# Substitutions in a nanobody designed against a Bacillales DUF3906 family protein

Target, a DUF3906 family protein from Bacillales: MSKQEELFLYRVQVKEETKGTMYIVVLAPSDEKAFAFAEQELERHMIVTPKVKEWLLLEKRRVHSGSGYVIDPTETE

Starting nanobody (VHH), numbered sequentially along the chain: DVQLVESGGGLVQAGGSLRLSCAASGFTFSDYDMYWGRQAPGKGREWVSGILKNPRIKAYASSVKGRFTISRDNAKNTLYLQMNNLKPEDTALYYCVKADGDIGDFNEVDDDLVYWGQGTQVTVSS

Modelled complex:
């Protein structure tokens, strides 16, 4: 089964040295690309170069028609 | 001849801590993502935590996030799981897991892409 034929939704948590905790969602065909895309999104978001020691992958799931999730700000996940 | 040997399990009271170790041999440890899985009595296997070959990238099941910490020491070919604030529902046989590729769903472990150790038993009493 080729993973290049699938897209996955990744939700990542980062603890950036100055901005604190942030959550990034990306679509990617692989783990390597997902974290490259997440770094790019964080760089676009911040005026200065981000300083992150650790990336936490919170969710990875296949994308298909009807895929979605709820963002509830009262939850930590 | 991939070998994964887990240790550090035992009996502990709720709220306690354990540190699991996995000694790896038969492959270039630093080239592979590594995982911890577990199997509770009467249940299927579930993933617990992962650390990628880039060790800045870690993942945790929601049930253990904030309590468990995965780490690796590539110089010693050893994977670790620090388990704090243990609960009775953490009782399980814990497995060191080597991935040959990306795991597709972090909520399910794909047996075709992974090597499992024999496991170390963790029992948490209330």
């Amino acid at each position: 089964m080729s993973k290049q034929e699938e897209l996955f939704l990744y939700r990542v948590q980062v603890k950036e040295e100055t901005k604190g905790t942030m959550y990034i969602v990306v679509l990617a065909p692989s783990d390597e690309k997902a974290f490259a895309f997440a770094e790019q999104e964080l760089e676009r978001h911040m005026i200065v170069t981000p300083k992150v020691k650790e990336w936490l992958l919170l969710e990875k799931r296949r994308v298909h028609s009807g895929s979605g999730y709820v963002i509830d700000p009262t939850e930590t996940e | 001849d991939v070998q994964l040997v887990e240790s550090g399990g035992g009996l502990v009271q709720a709220g306690g801590s354990l540190r699991l170790s996995c000694a790896a041999s038969g492959f270039t440890f630093s080239d592979y993502d590594m995982y911890w899985g577990r199997q509770a009595p009467g249940k299927g296997r579930e993933w617990v935590s992962g650390i990628l070959k880039n060790p800045r990238i870690k993942a945790y099941a929601s049930s253990v996030k904030g309590r468990f910490t995965i780490s690796r020491d590539n110089a010693k070919n050893t994977l670790y799981l620090q388990m704090n604030n243990l609960k009775p529902e953490d009782t399980a046989l814990y497995y060191c897991v080597k991935a040959d590729g990306d795991i597709g769903d972090f909520n399910e472990v794909d047996d075709d892409l992974v090597y499992w150790g024999q496991g170390t038993q963790v029992t948490v009493s209330s």

All structures and outcomes below were predicted computationally and assessed at the binding interface; none was measured.

## 1. K58M and D105K

The binder with K58M and D105K was predicted to underperform the parent, the starting nanobody. No reliable complex emerged. In the parent, CDR2 residue K58 formed a salt bridge with target E54 and paired its backbone with target strand residues W55 and L57, while CDR3 residue D105 only grazed target K60. Methionine cannot form that salt bridge, and lysine at 105 could repel target K60, so either may have contributed.

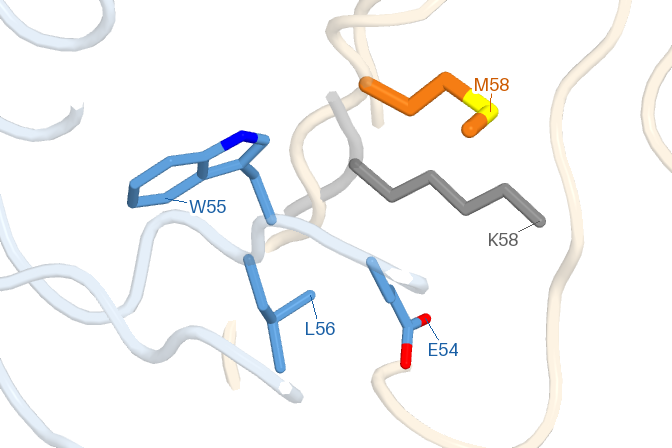
K58M near target E54, W55 and L56, with the old side chain in gray, the new one in orange and target residues in blue. Only one of the repeated predictions is pictured each time, with dashes for its possible hydrogen bonds; the text goes by what most predictions agree on, which may be fewer bonds.

## 2. I57A and K58M

In silico, the affinity of the I57A/K58M variant declined relative to the parent. Again, the complex could not be modelled with confidence. Binder I57, in CDR2, had rested against F35 on the target helix, and alanine offers much less surface to an aromatic ring. K58M was common to both designs so far, but was never tested alone.

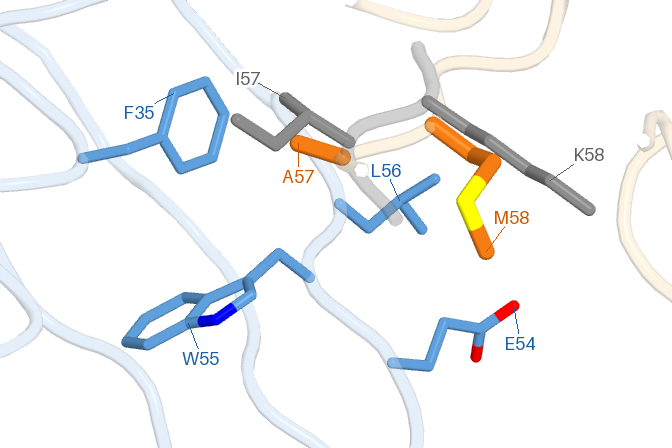
I57A and K58M near target F35, E54, W55 and L56.

## 3. R56K and G104V

R56K with G104V was scored as neutral for predicted binding. In CDR2, lysine kept the arginine's hydrogen bonds to the backbone of target V52 and W55, but lost its salt bridge with target E39 and its packing on W55. In CDR3, V104 packed against target F8, which glycine had hardly reached. Binder I57 also gained contact with target W55, while binder K58 lost its salt bridge with target E54. Gains and losses may have cancelled, and the parent was retained.

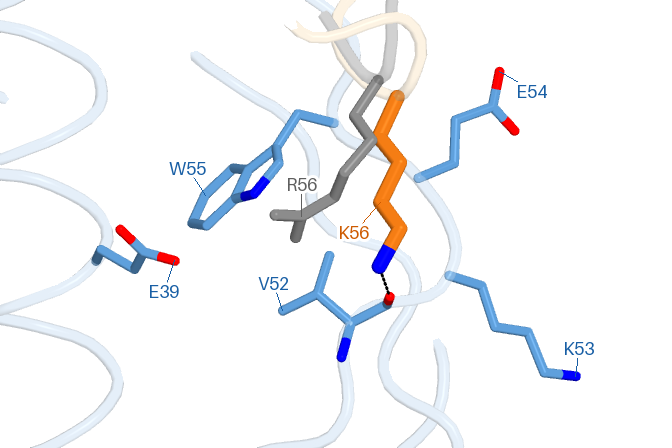
R56K near target E39, V52, K53, E54 and W55.

## 4. D102K and D105S

The predicted effect of D102K and D105S on binding was detrimental. The variant had no dependable binding pose. CDR3 residue D102 had lain against target D31, so reversing its charge might have been expected to relieve repulsion. However, the target also presents K60 to this loop, and removing two binder aspartates while adding a lysine may have suited that basic residue poorly.

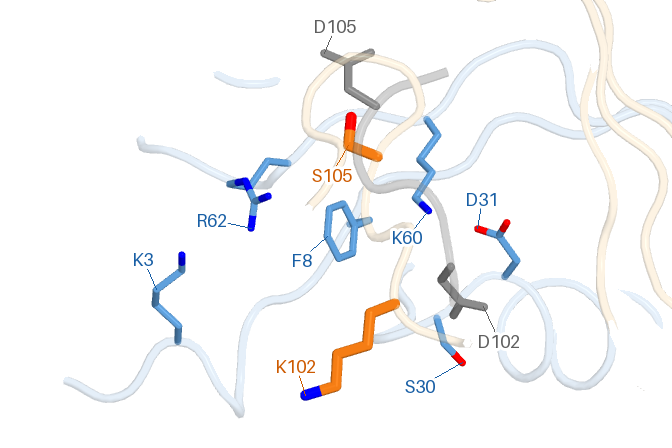
D102K and D105S near target K3, F8, S30, D31, K60 and R62.

## 5. R56N and K58D

With R56N and K58D in place, the binder was predicted to hold the target more loosely. No convincing complex was obtained. The pair removed the positive charges that had formed salt bridges with target E39 and E54, and put an aspartate where it would face E54. Poorer charge complementarity was a plausible cause, although the two substitutions could not be separated.

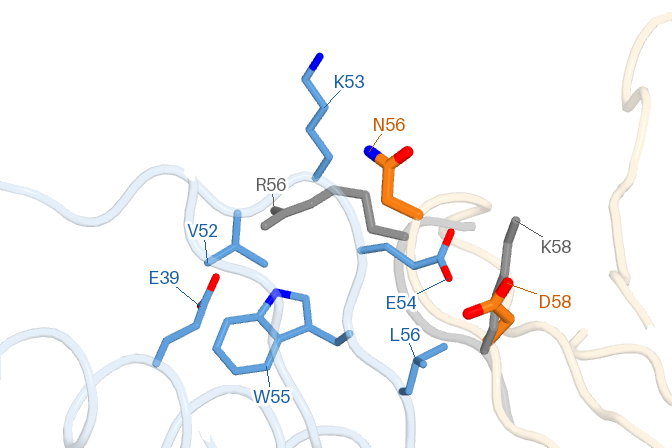
R56N and K58D, with the variant laid onto the parent's pose, near target E39, V52, K53, E54, W55 and L56.

## 6. G104A and F106N

The binder carrying G104A and F106N fell short of the parent in predicted binding. Its placement on the target was uncertain. CDR3 residue F106 had packed against target L57, a nonpolar contact that the smaller, polar asparagine would reproduce poorly. Binder G104 had only brushed the target, though alanine could also have restricted the loop's shape.

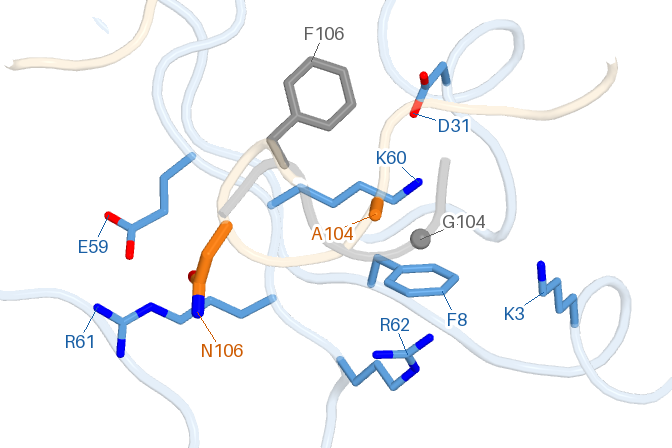
G104A and F106N near target K3, F8, D31, E59, K60, R61 and R62.

## 7. G104S

The computed affinity of the G104S variant was on par with the parent. Glycine had lain at the fringe of target F8, K60 and R62, and serine made only a glancing contact with K60. A small polar side chain was apparently tolerated here without adding anything useful, and the parent was kept.

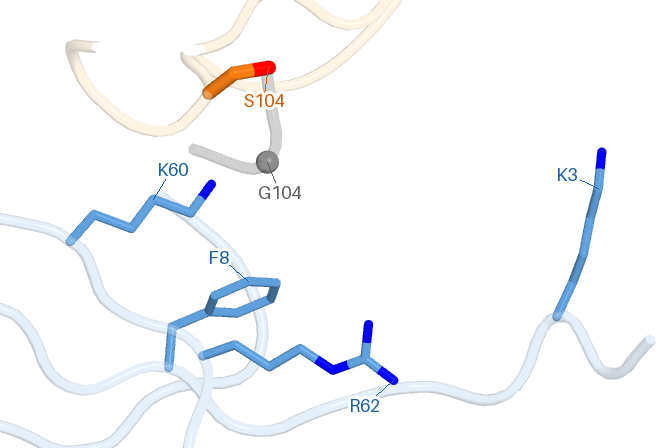
G104S near target K3, F8, K60 and R62.

## 8. L52Y

L52Y was scored as a gain in predicted binding. The CDR2 leucine had simply packed against target D31. Tyrosine kept that contact, added a hydrogen bond to D31 and reached target F35. A ring bearing a hydroxyl probably suited this part of the helix, where a carboxylate lies near an aromatic side chain.

Elsewhere, binder I57 gained packing on target W55, binder E108 formed a salt bridge with target R62, and binder D33 no longer sat close to the like charge of target D31. A hydrogen bond from framework K65 to target Q13 was lost. This design became the parent.

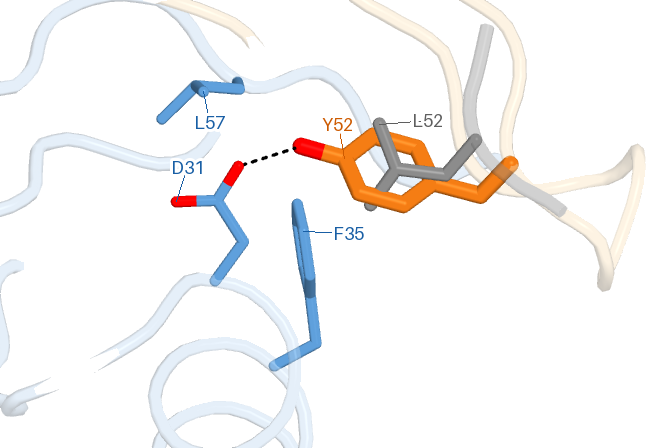
L52Y near target D31, F35 and L57.

## 9. I57Y and G104D

The modelled effect of I57Y and G104D on binding was favorable. Binder Y57 preserved the isoleucine's packing on target F35 and W55 and extended to target E39, with which it formed a hydrogen bond. Binder D104 packed against target K60, where glycine had made no lasting contact. Binder R56 regained its salt bridge with target E39 and binder K65 its hydrogen bond to target Q13, while the salt bridge from binder E108 disappeared. Either substitution could have supplied the benefit, and both were carried forward.

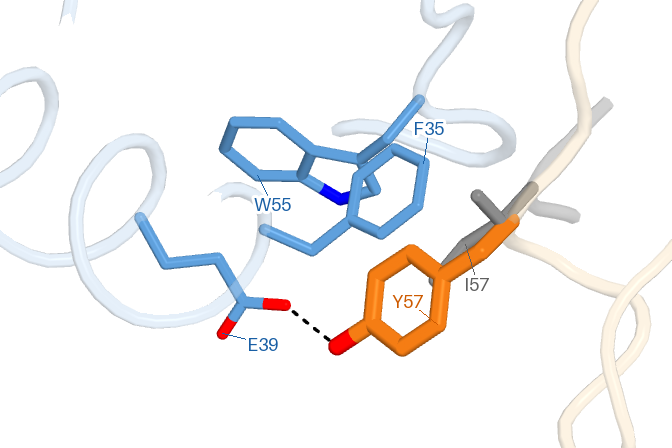
I57Y near target F35, E39 and W55.

## 10. Y57R and D104G

Once Y57R and D104G were introduced, the binder was predicted to bind the target more tightly. Binder R57 still packed on target F35 and W55, although the contacts of positions 56 and 57 with target E39 were lost. CDR3 engaged the start of the target helix: the backbones of I103 and the restored G104 hydrogen-bonded to target D31, and D102 packed on target S30.

This design became the parent. It differed from design 8 only by arginine in place of isoleucine at 57, which tied the net gain over those two steps to that residue. Arginine can lie along aromatic rings, and its charge may have complemented the acidic helix even without a salt bridge.

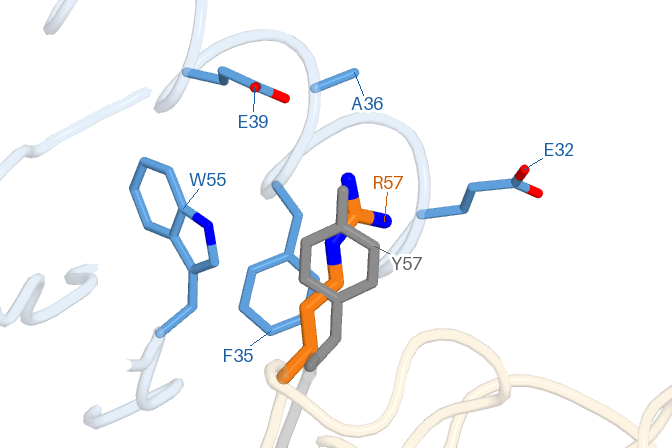
Y57R near target E32, F35, A36, E39 and W55.

## 11. R57V

The binder with R57V was predicted to underperform the parent by a wide margin. Valine still touched target F35 and W55, and a few contacts appeared along the target strand. In CDR3, however, D102 lost its packing on target S30 and a salt bridge with target K60, and I103 lost its hydrogen bond to target D31. Contact with the aromatic pair was evidently insufficient, and arginine's reach or charge may have helped position the binder for those CDR3 interactions.

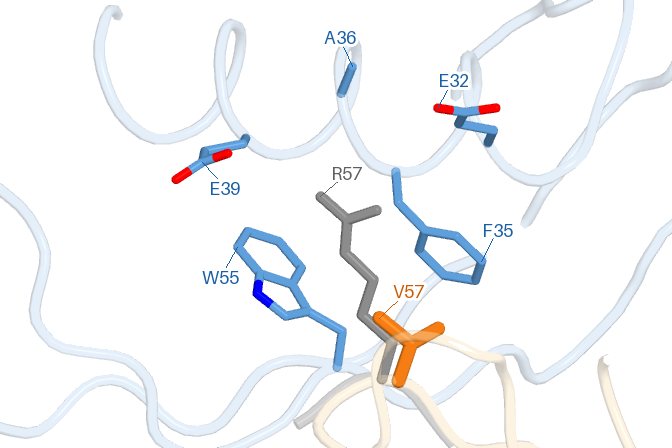
R57V near target E32, F35, A36, E39 and W55.

## 12. K58L and G104D

In silico, affinity declined with K58L and G104D. Binder L58 maintained the backbone pairing with target W55 and L57 and the packing on target E54, but could not form the salt bridge. Binder D104 scarcely met target K60, and the backbone hydrogen bonds from binder positions 103 and 104 to target D31 disappeared. G104D had been part of a predicted gain in design 9, so its effect either depended on context or was outweighed by its partner in one design.

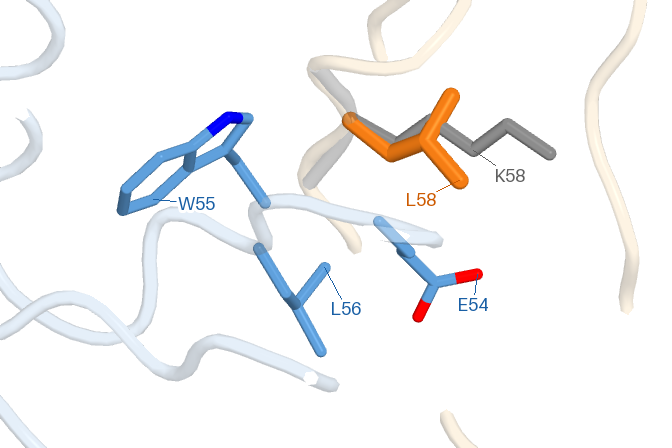
K58L near target E54, W55 and L56.

## 13. L113F

Scoring of L113F indicated no change in predicted binding. Neither leucine nor phenylalanine at this CDR3 position made sustained contact with the target. A few contacts appeared elsewhere, including binder D105 against target K60, without altering the outcome. The substitution was not kept.

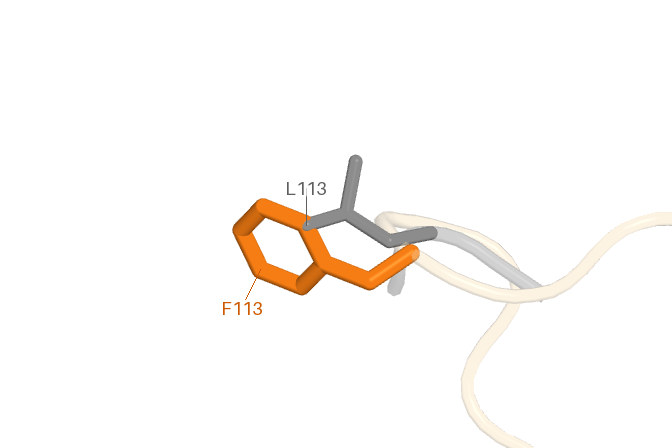
L113F, with no target residue close enough to be drawn.

## 14. R57I and N107D

The predicted effect of R57I and N107D was strongly detrimental. Isoleucine retained packing on target F35 and W55, but binder G104 lost its hydrogen bond to target D31. CDR3 position 107 had no stable target contact as either residue. The resemblance to R57V suggested that losing arginine was the main cause, although an effect of the added negative charge could not be excluded.

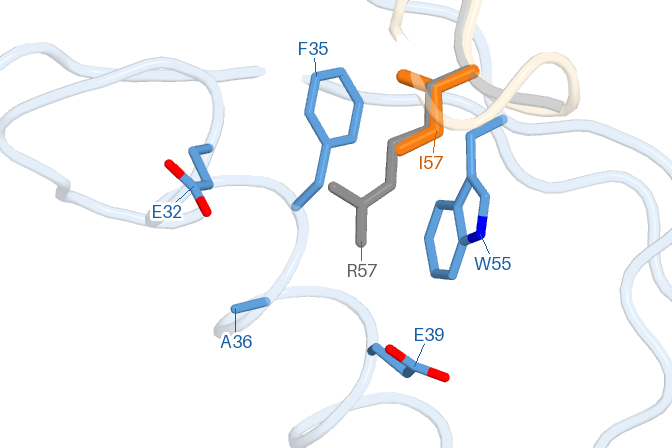
R57I near target E32, F35, A36, E39 and W55.

## 15. R57K and A59Y

With R57K and A59Y introduced, the binder was expected to bind more weakly. Binder K57 packed on target F35 and W55, and Y59, also in CDR2, packed on target L57, which alanine had only skimmed. Yet binder I103 and G104 both lost their hydrogen bonds to target D31. Positive charge at 57 did not preserve the arrangement in this pairing; arginine's flat guanidinium group may have mattered, or the bulky tyrosine may have shifted the binder.

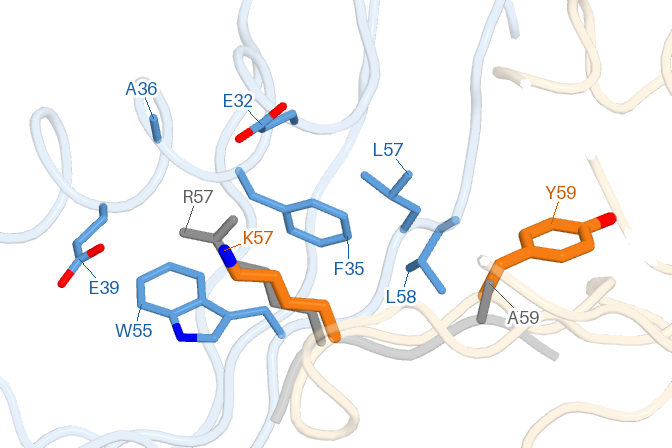
R57K and A59Y near target E32, F35, A36, E39, W55, L57 and L58.

## 16. K58F

The binder with K58F trailed the parent in predicted binding. Phenylalanine kept the backbone pairing and the packing on target E54, and framework Y60 added a backbone hydrogen bond with target L57. The salt bridge with E54 was lost, as were the hydrogen bonds from binder I103 and G104 to target D31. This single substitution supported a preference for lysine at 58, although design 3 had lost the same salt bridge with no net cost.

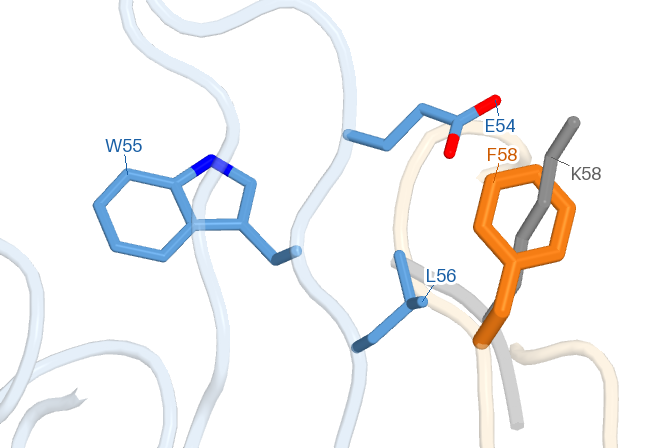
K58F near target E54, W55 and L56.

## 17. K53Q

The computed affinity of the K53Q variant fell below that of the parent. Binder K53, in CDR2, had made only marginal contact with target E32, and glutamine made no persistent contact. The direct contacts did not explain the decline, though weaker long-range attraction to the acidic helix was a possibility.

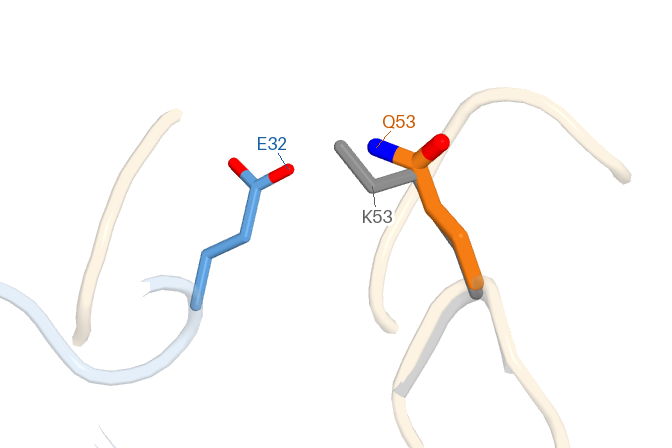
K53Q near target E32.

## What the predictions favored at this target

Design 10 was the best overall. It carried L52Y and I57R and was predicted to bind far better than the starting nanobody, with a moderately confident interface.

Final sequence: DVQLVESGGGLVQAGGSLRLSCAASGFTFSDYDMYWGRQAPGKGREWVSGIYKNPRRKAYASSVKGRFTISRDNAKNTLYLQMNNLKPEDTALYYCVKADGDIGDFNEVDDDLVYWGQGTQVTVSS

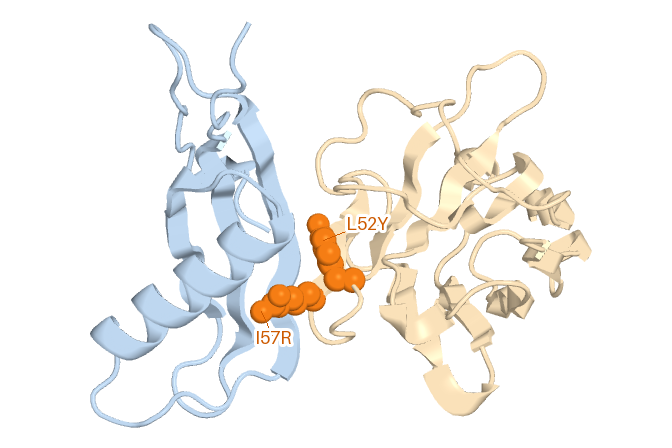
The final complex, with the target in pale blue, the binder in pale orange and the side chains that differ from the start as orange spheres.

The predictions favored a binder that paired its CDR2 backbone with the target strand at W55 and L57, through binder R56 and K58, while covering the adjacent helix. They favored tyrosine at binder position 52, to hydrogen-bond with target D31 and pack on F35; arginine at 57, against target F35 and W55; and lysine at 58, opposite target E54. Lysine at binder position 53 was also preferred to glutamine. In CDR3, the best design used D102 to pair with target K60, and the backbones of I103 and G104 to hydrogen-bond with target D31.

The changes to avoid, according to the predictions, were short, branched nonpolar residues at binder position 57 and removal of positive charge at 53 or 58. Added packing along the target strand did not compensate in variants that loosened the hold of CDR3 on target D31.